Mutating a minibinder against ATP synthase subunit delta

The target was ATP synthase subunit delta from unclassified Cyanobacteriota, possibly a single domain of it.

Target sequence: MATTQLEVQKIASRYAKALFDHVLGLDGGSVGETTQNLMAWFGVLAEVLADHPELVAFLNNPTVDGTQKLNMIGDSFKAETVAMLPPFLKLVAENDRLSMLPAIGQQFCALVDEAKRIKDAYVTVPIELTKTLAARFETRLKEAFELSDVRLHVTVDPDVIAGAIVRIGDQLIDGSAAGKLRQISKQVG

Starting binder sequence: MVDSEEERRARRRRIRRAARRRIRFLRQFLRFFRRLLEYGVLSPERYRELARYYQRKIRRLERI

Computed backbone of the complex, before any changes:
């Protein structure tokens, strides 16, 4: 009956990989304009869905099948710069999987980032970073992790007394005063 | 030293291209919201709120 979370991710991954391989081929085997346009479209979709739960409800509504959802979408997304989008949406809808579109988009963008050696870095600091300091953070992260680029996401949290907490990929670097005190406490004990 | 002048100009061009792409896609979503209004998925009040929100966002992006 209900699709499990693991099964959703597996199915979404298959759609994302198929779409990625196809548009990468259209771009000649490396990330080009078509690939970047689709990534950007998925980014706008994610933003819209994060801000407006009634649109998530539309995608998830089990009483409206994929054909009905397609009819409601109509030709809204027929722009020439994203030519693959209408036939892709049709394919997803024909399988009643439009509810998985956010997961598909996330997986697609991850594939693009991997191909470009780009990572998101989430930095928590006690006060707002200047443009100069943010740029130096980016440069150091790129060097340390051998990346071509880094997307820096800064959160200000006054409870971080000194230093910074950085999360990049699967790694967490706690350079805050709280992290250092915990480390010293273990040595004394 | 952070960036060369050519690298800074290239970054600005990338930012402007990204902004124009984003505007195009936000306009596509405005058409989608209009259809959801037509099918009764969005109330007229909710549609007007969404339209105002994204039209304002588009105007900001047009200044980049």
């Amino acid at each position: 009956m209900a699709t499990t979370q693991l099964e959703v991710q597996k199915i979404a991954s298959r759609y994302a990989k198929a779409l990625f391989d196809h548009v990468l081929g259209l771009d000649g085997g490396s990330v080009g304009e078509t690939t970047q346009n689709l990534m950007a479209w998925f980014g706008v979709l994610a933003e819209v869905l994060a801000d407006h739960p009634e649109l998530v409800a539309f995608l998830n509504n089990p009483t409206v099948d994929g054909t009905q959802k397609l009819n409601m979408i109509g030709d809204s997304f027929k722009a020439e710069t994203v030519a693959m989008l209408p036939p892709f949406l049709k394919l997803v809808a024909e399988n009643d999987r439009l509810s998985m579109l956010p997961a598909i988009g996330q997986q697609f963008c991850a594939l693009v980032d991997e191909a470009k050696r780009i990572k998101d870095a989430y930095v928590t600091v006690p006060i707002e970073l200047t443009k100069t300091l943010a740029a130096r953070f980016e440069t150091r992260l790129k060097e340390a992790f051998e990346l071509s680029d880094v997307r820096l996401h800064v959160t200000v949290d006054p409870d971080v007394i000194a230093g910074a907490i950085v999360r990049i990929g699967d790694q967490l670097i706690d350079g805050s005063a709280a992290g250092k005190l915990r480390q010293i406490s273990k040595q004394v004990g | 030293m952070v960036d060369s002048e050519e690298e800074r100009r290239a970054r600005r061009r990338r930012i402007r291209r990204a902004a124009r792409r984003r505007i195009r896609f936000l306009r596509q979503f405005l058409r989608f919201f209009r259809r959801l209004l037509e099918y009764g998925v969005l109330s007229p009040e909710r549609y007007r709120e969404l339209a105002r929100y994204y039209q304002r966002k588009i105007r900001r992006l047009e200044r980049i």

All structures and binding effects described here were predicted by computation, not measured.

The first mutant, F29W, appeared in the model to impair binding severely. Phe29, on the binder's first helix, had nestled among the target's Trp41, Val44, Leu45, Val48 and Phe77. With tryptophan there, the complex could not be modeled reliably, suggesting that this hydrophobic pocket had no room for a larger ring.

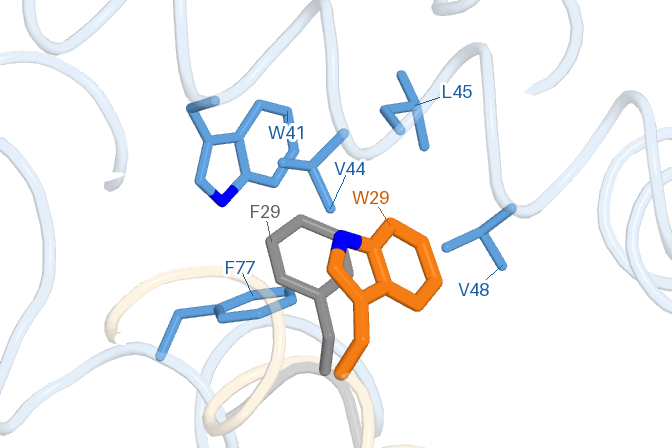
F29W beside target Trp41, Val44, Leu45, Val48 and Phe77, with the old side chain gray, the new one orange and target residues blue. Dashes in these pictures mark polar contacts in a single prediction; the text follows the consensus of the predictions, so the two can differ.

Judged against the starting design, the R35N mutant's predicted hold was far firmer. The first-helix Arg35 had hydrogen-bonded to the backbone of target Asn71, Met72 and Ile73, where a helix runs into a loop. Asparagine kept the bonds to Met72 and Ile73 and added one to target Ser76. A short amide, able to both donate and accept hydrogen bonds, probably suited this spot better than a long, flexible cation. This mutant became the current lead.

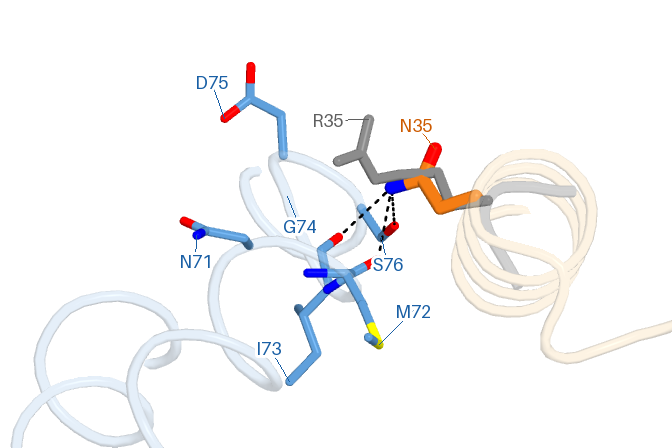
R35N beside target residues Asn71 through Ser76.

After R22K+L26I+L42Q+K57L, the modeled interface was far less stable. The binder's Arg22 and Lys57, one on each helix, had formed salt bridges with target Glu47, while its Leu26 had touched target Val44 and its loop residue Leu42 had grazed target Glu54. No trustworthy pose emerged. Removing a charge near Glu47 may have hurt, but no single mutation could be blamed.

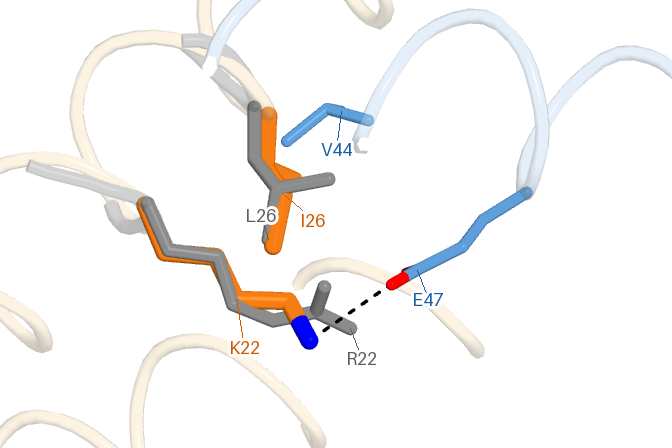
R22K and L26I beside target Val44 and Glu47.

D3S+S4P+L26Y+R46E was predicted to bind far more weakly than the current lead, and its placement was uncertain. Binder positions 3 and 4 had made no lasting contact. Tyrosine added bulk at position 26, near target Val44, and glutamate replaced the second-helix Arg46, which had hydrogen-bonded to target His52 and paired with target Glu54. Charge repulsion was a plausible contributor, though it was not tested alone.

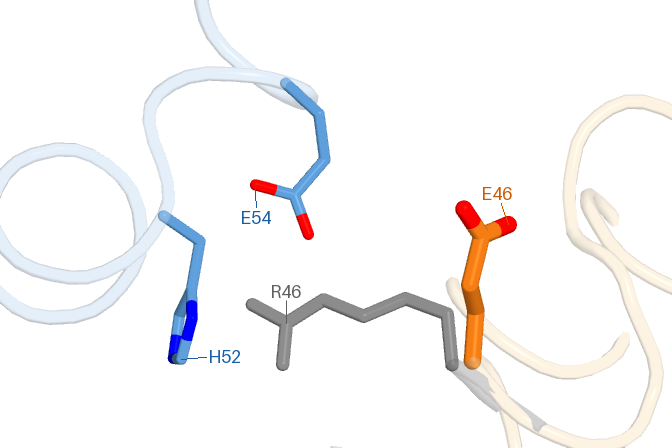
R46E beside target His52 and Glu54, with the mutant overlaid on the earlier design's pose.

For L50M, predicted affinity improved. Leu50, on the binder's second helix, had rested against target His52. Methionine kept that contact and also reached target Leu55, presumably because its unbranched chain could extend further. The binder's Tyr54 also gained a hydrogen bond to target Asp51. L50M joined R35N in the current lead.

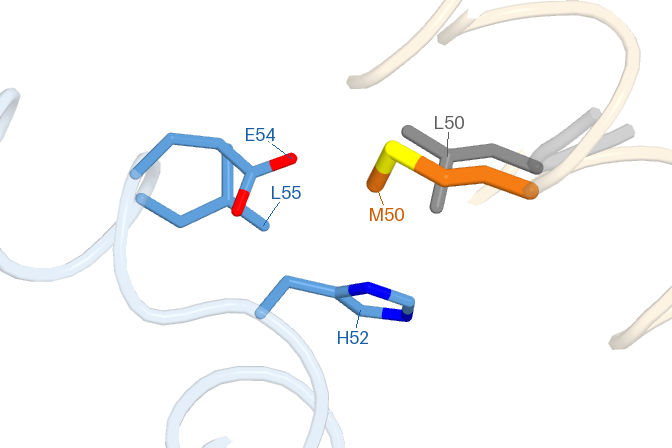
L50M beside target His52, Glu54 and Leu55.

The binder bearing F25I+F32W+F33Y+Y54E was expected to engage the target far less tightly. Four contacting aromatics changed together: Phe25 had lain along the target helix from Asn37 to Val44, Phe32 against target Phe58, Ile73 and Phe77, Phe33 against target Val48 and Leu55, and Tyr54 beside target Val48, Asp51 and His52. The model found no convincing arrangement, and the individual effects could not be separated.

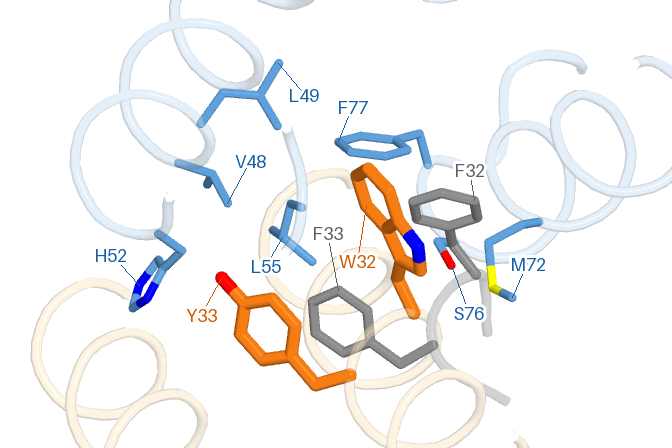
F32W and F33Y beside target Val48, Leu49, His52, Leu55, Met72, Ser76 and Phe77.

When F29K was modeled, it appeared to weaken binding greatly, leaving no dependable pose. Lysine would have put a charge into the target's hydrophobic pocket between Trp41, Val48 and Phe77. Together with F29W, this suggested that the site selected for both size and nonpolar character.

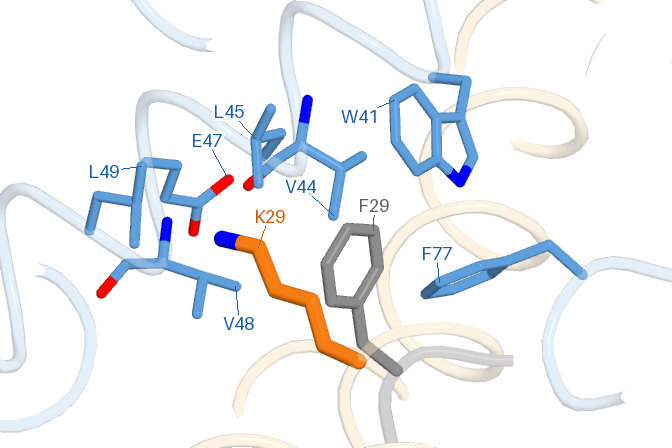
F29K beside target Trp41, Val44, Leu45, Glu47, Val48, Leu49 and Phe77, with the mutant overlaid on the earlier design's pose.

Compared with the current lead, Y39Q had a looser predicted hold. Tyr39, at the end of the binder's first helix, had covered target Asn71 and Met72, whereas glutamine reached only Met72. The broad ring probably offered the better packing surface.

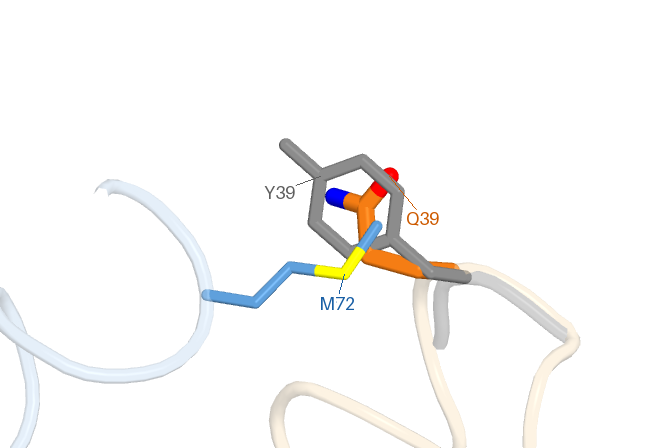
Y39Q beside target Met72, with the previous binder overlaid on the new pose.

With F32L, the computed interface was about as stable as before. Leucine at this first-helix position lost target Phe58 but kept Ile73, Phe77 and a backbone hydrogen bond with Ser76. The binder's Gln28 also gained a hydrogen bond to target Thr81. A ring seemed dispensable here, but the current lead was unchanged.

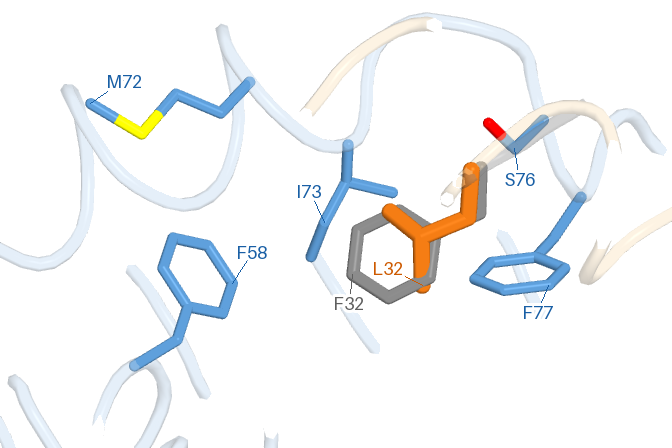
F32L beside target Phe58, Met72, Ile73, Ser76 and Phe77.

Set against the current lead, M50F was predicted to bind more weakly. Phenylalanine kept methionine's contacts with target His52 and Leu55 and added Glu54, but the binder's Arg46 lost its hydrogen bond to His52. The rigid ring may have disturbed its neighbor, so touching more residues brought no advantage.

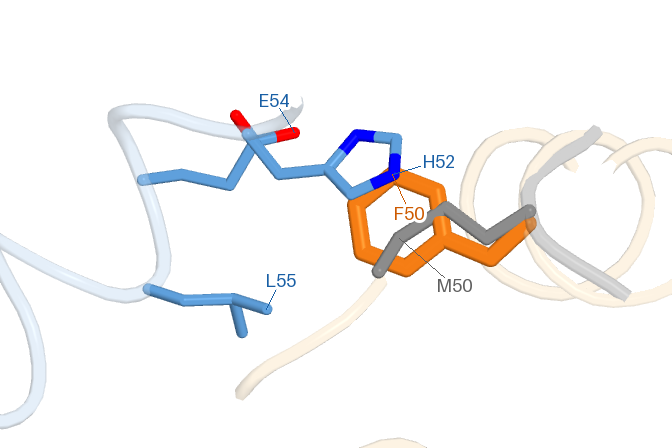
M50F beside target His52, Glu54 and Leu55, with the previous binder overlaid on the new pose.

Predicted affinity for Y53N was essentially unaltered. The second-helix Tyr53 had only brushed target Asp51, and asparagine made no persistent contact. The binder's Lys57 gained a salt bridge to Asp51 while its Met50 lost touch with target Leu55, changes that may have offset each other. The mutation was not kept.

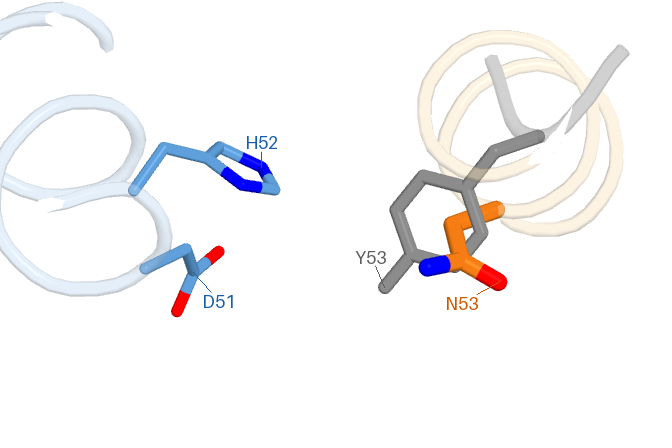
Y53N beside target Asp51 and His52.

The R17H+F29I+N35L+V41Y mutant was computed to engage the target far less tightly, with no well-defined pose. The binder's Arg17 had scarcely met target Glu33, and its loop residue Val41 had touched target Phe58. Isoleucine removed the ring from the pocket by target Trp41, and leucine could not make Asn35's side-chain hydrogen bonds. Either was a plausible cause, but neither was isolated.

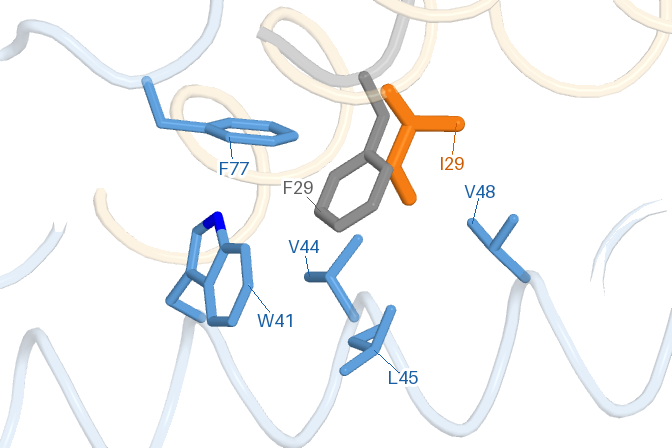
F29I beside target Trp41, Val44, Leu45, Val48 and Phe77, with the mutant overlaid on the earlier design's pose.

In the model, D3S+A10I+R24S+F32L appeared to enhance binding. Binder positions 3 and 10 made no lasting contact before or after, and Ser24 gave up arginine's faint contacts with target Asn37 and Thr81. Leu32 again held target Ile73 and Phe77 without Phe58. Elsewhere, the binder's Arg21 lost a salt bridge to target Glu33, and its Leu26 eased away from target Val44. These contacts did not explain the gain, and F32L alone had been neutral. All four mutations entered the current lead.

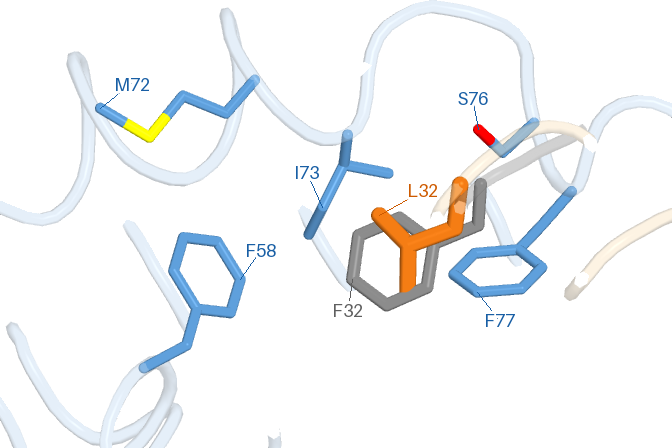
F32L beside target Phe58, Met72, Ile73, Ser76 and Phe77.

The L26A mutant's predicted hold was far looser than the current lead's. The first-helix Leu26 had by then only skimmed target Val44, and alanine made no stable contact. Yet the binder's Phe25, Gln28 and Met50 lost contact with target Asn37, Ser76 and Leu55, respectively. Leucine may therefore have supported the binder's shape or seating more than its direct contact implied.

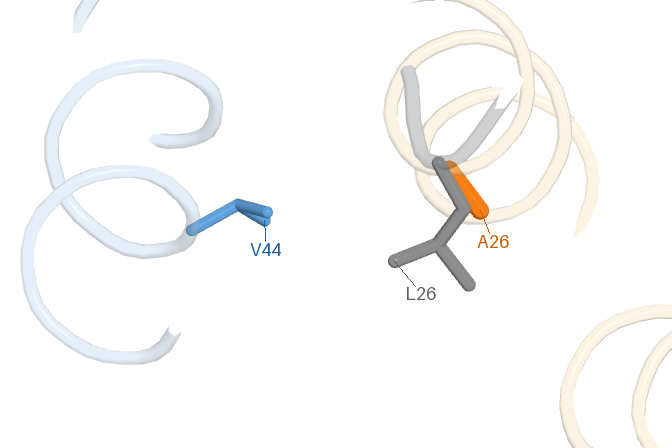
L26A beside target Val44.

Following F25Y, the modeled interface was about equally stable. Tyrosine kept this first-helix position's contacts with target Asn37, Ala40, Trp41, Val44 and Val82, and added a hydrogen bond to the Asn37 backbone. That bond perhaps only repaid the cost of taking the hydroxyl out of water. The current lead kept phenylalanine.

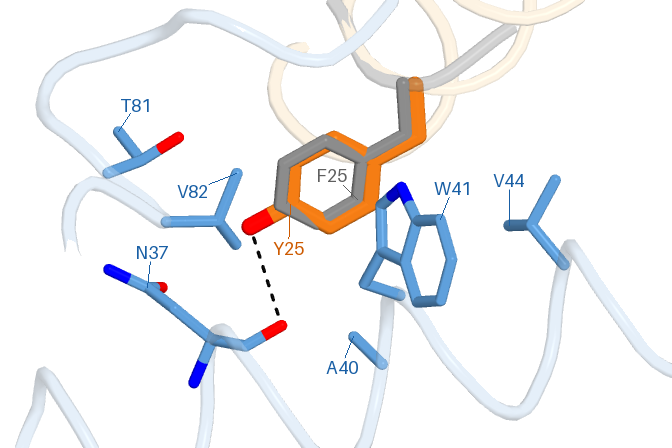
F25Y beside target Asn37, Ala40, Trp41, Val44, Thr81 and Val82.

N35T was predicted to bind far more weakly than the current lead. Threonine merely touched target Met72, losing asparagine's hydrogen bonds to Met72, Ile73 and Ser76. The binder's Leu26 regained target Val44, but its Gln28 lost target Ser76. Threonine was probably too short to reach the backbone that both arginine and asparagine had bonded to.

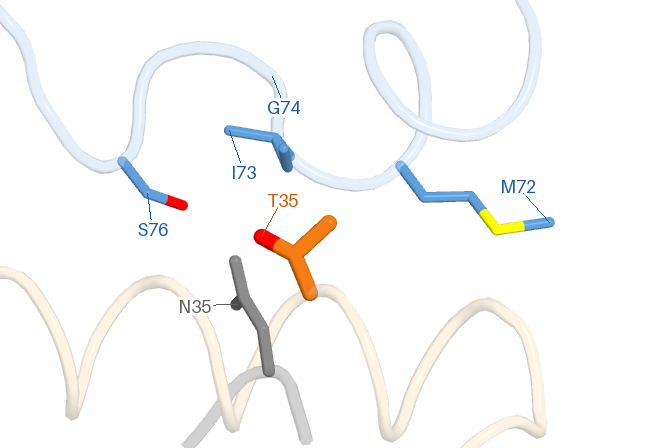
N35T beside target Met72, Ile73, Gly74 and Ser76.

The best design overall carried D3S+A10I+R24S+F32L+R35N+L50M. It was predicted to bind far better than the starting design, with a confidently modeled interface.

Final binder sequence: MVSSEEERRIRRRRIRRAARRRISFLRQFLRLFRNLLEYGVLSPERYREMARYYQRKIRRLERI

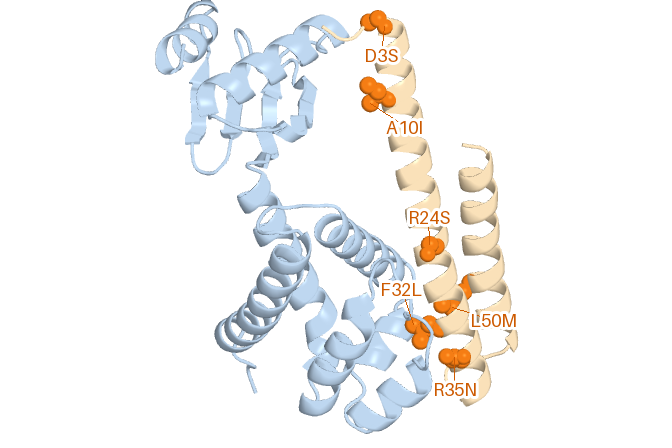
The final complex, with the target pale blue, the binder pale orange and the side chains that differ from the start as orange spheres.

For this target, the predictions favored a hydrophobic binder face with well-placed polar groups around it. On the binder, Phe29 filled the pocket by target Trp41 and Phe77, flanked by phenylalanine or tyrosine at 25 and phenylalanine or leucine at 32. Asparagine was preferred at 35, bonding to target Met72, Ile73 and Ser76, as were leucine at 26, tyrosine at 39 and methionine at 50. The binder's Phe33, Leu36 and Tyr54 added packing, while its Arg22, Lys57 and Arg46 paired with target Glu47 and Glu54, although none of these six was mutated alone. The predictions argued against extra bulk or charge at binder position 29, alanine at 26, threonine at 35, glutamine at 39 and phenylalanine at 50.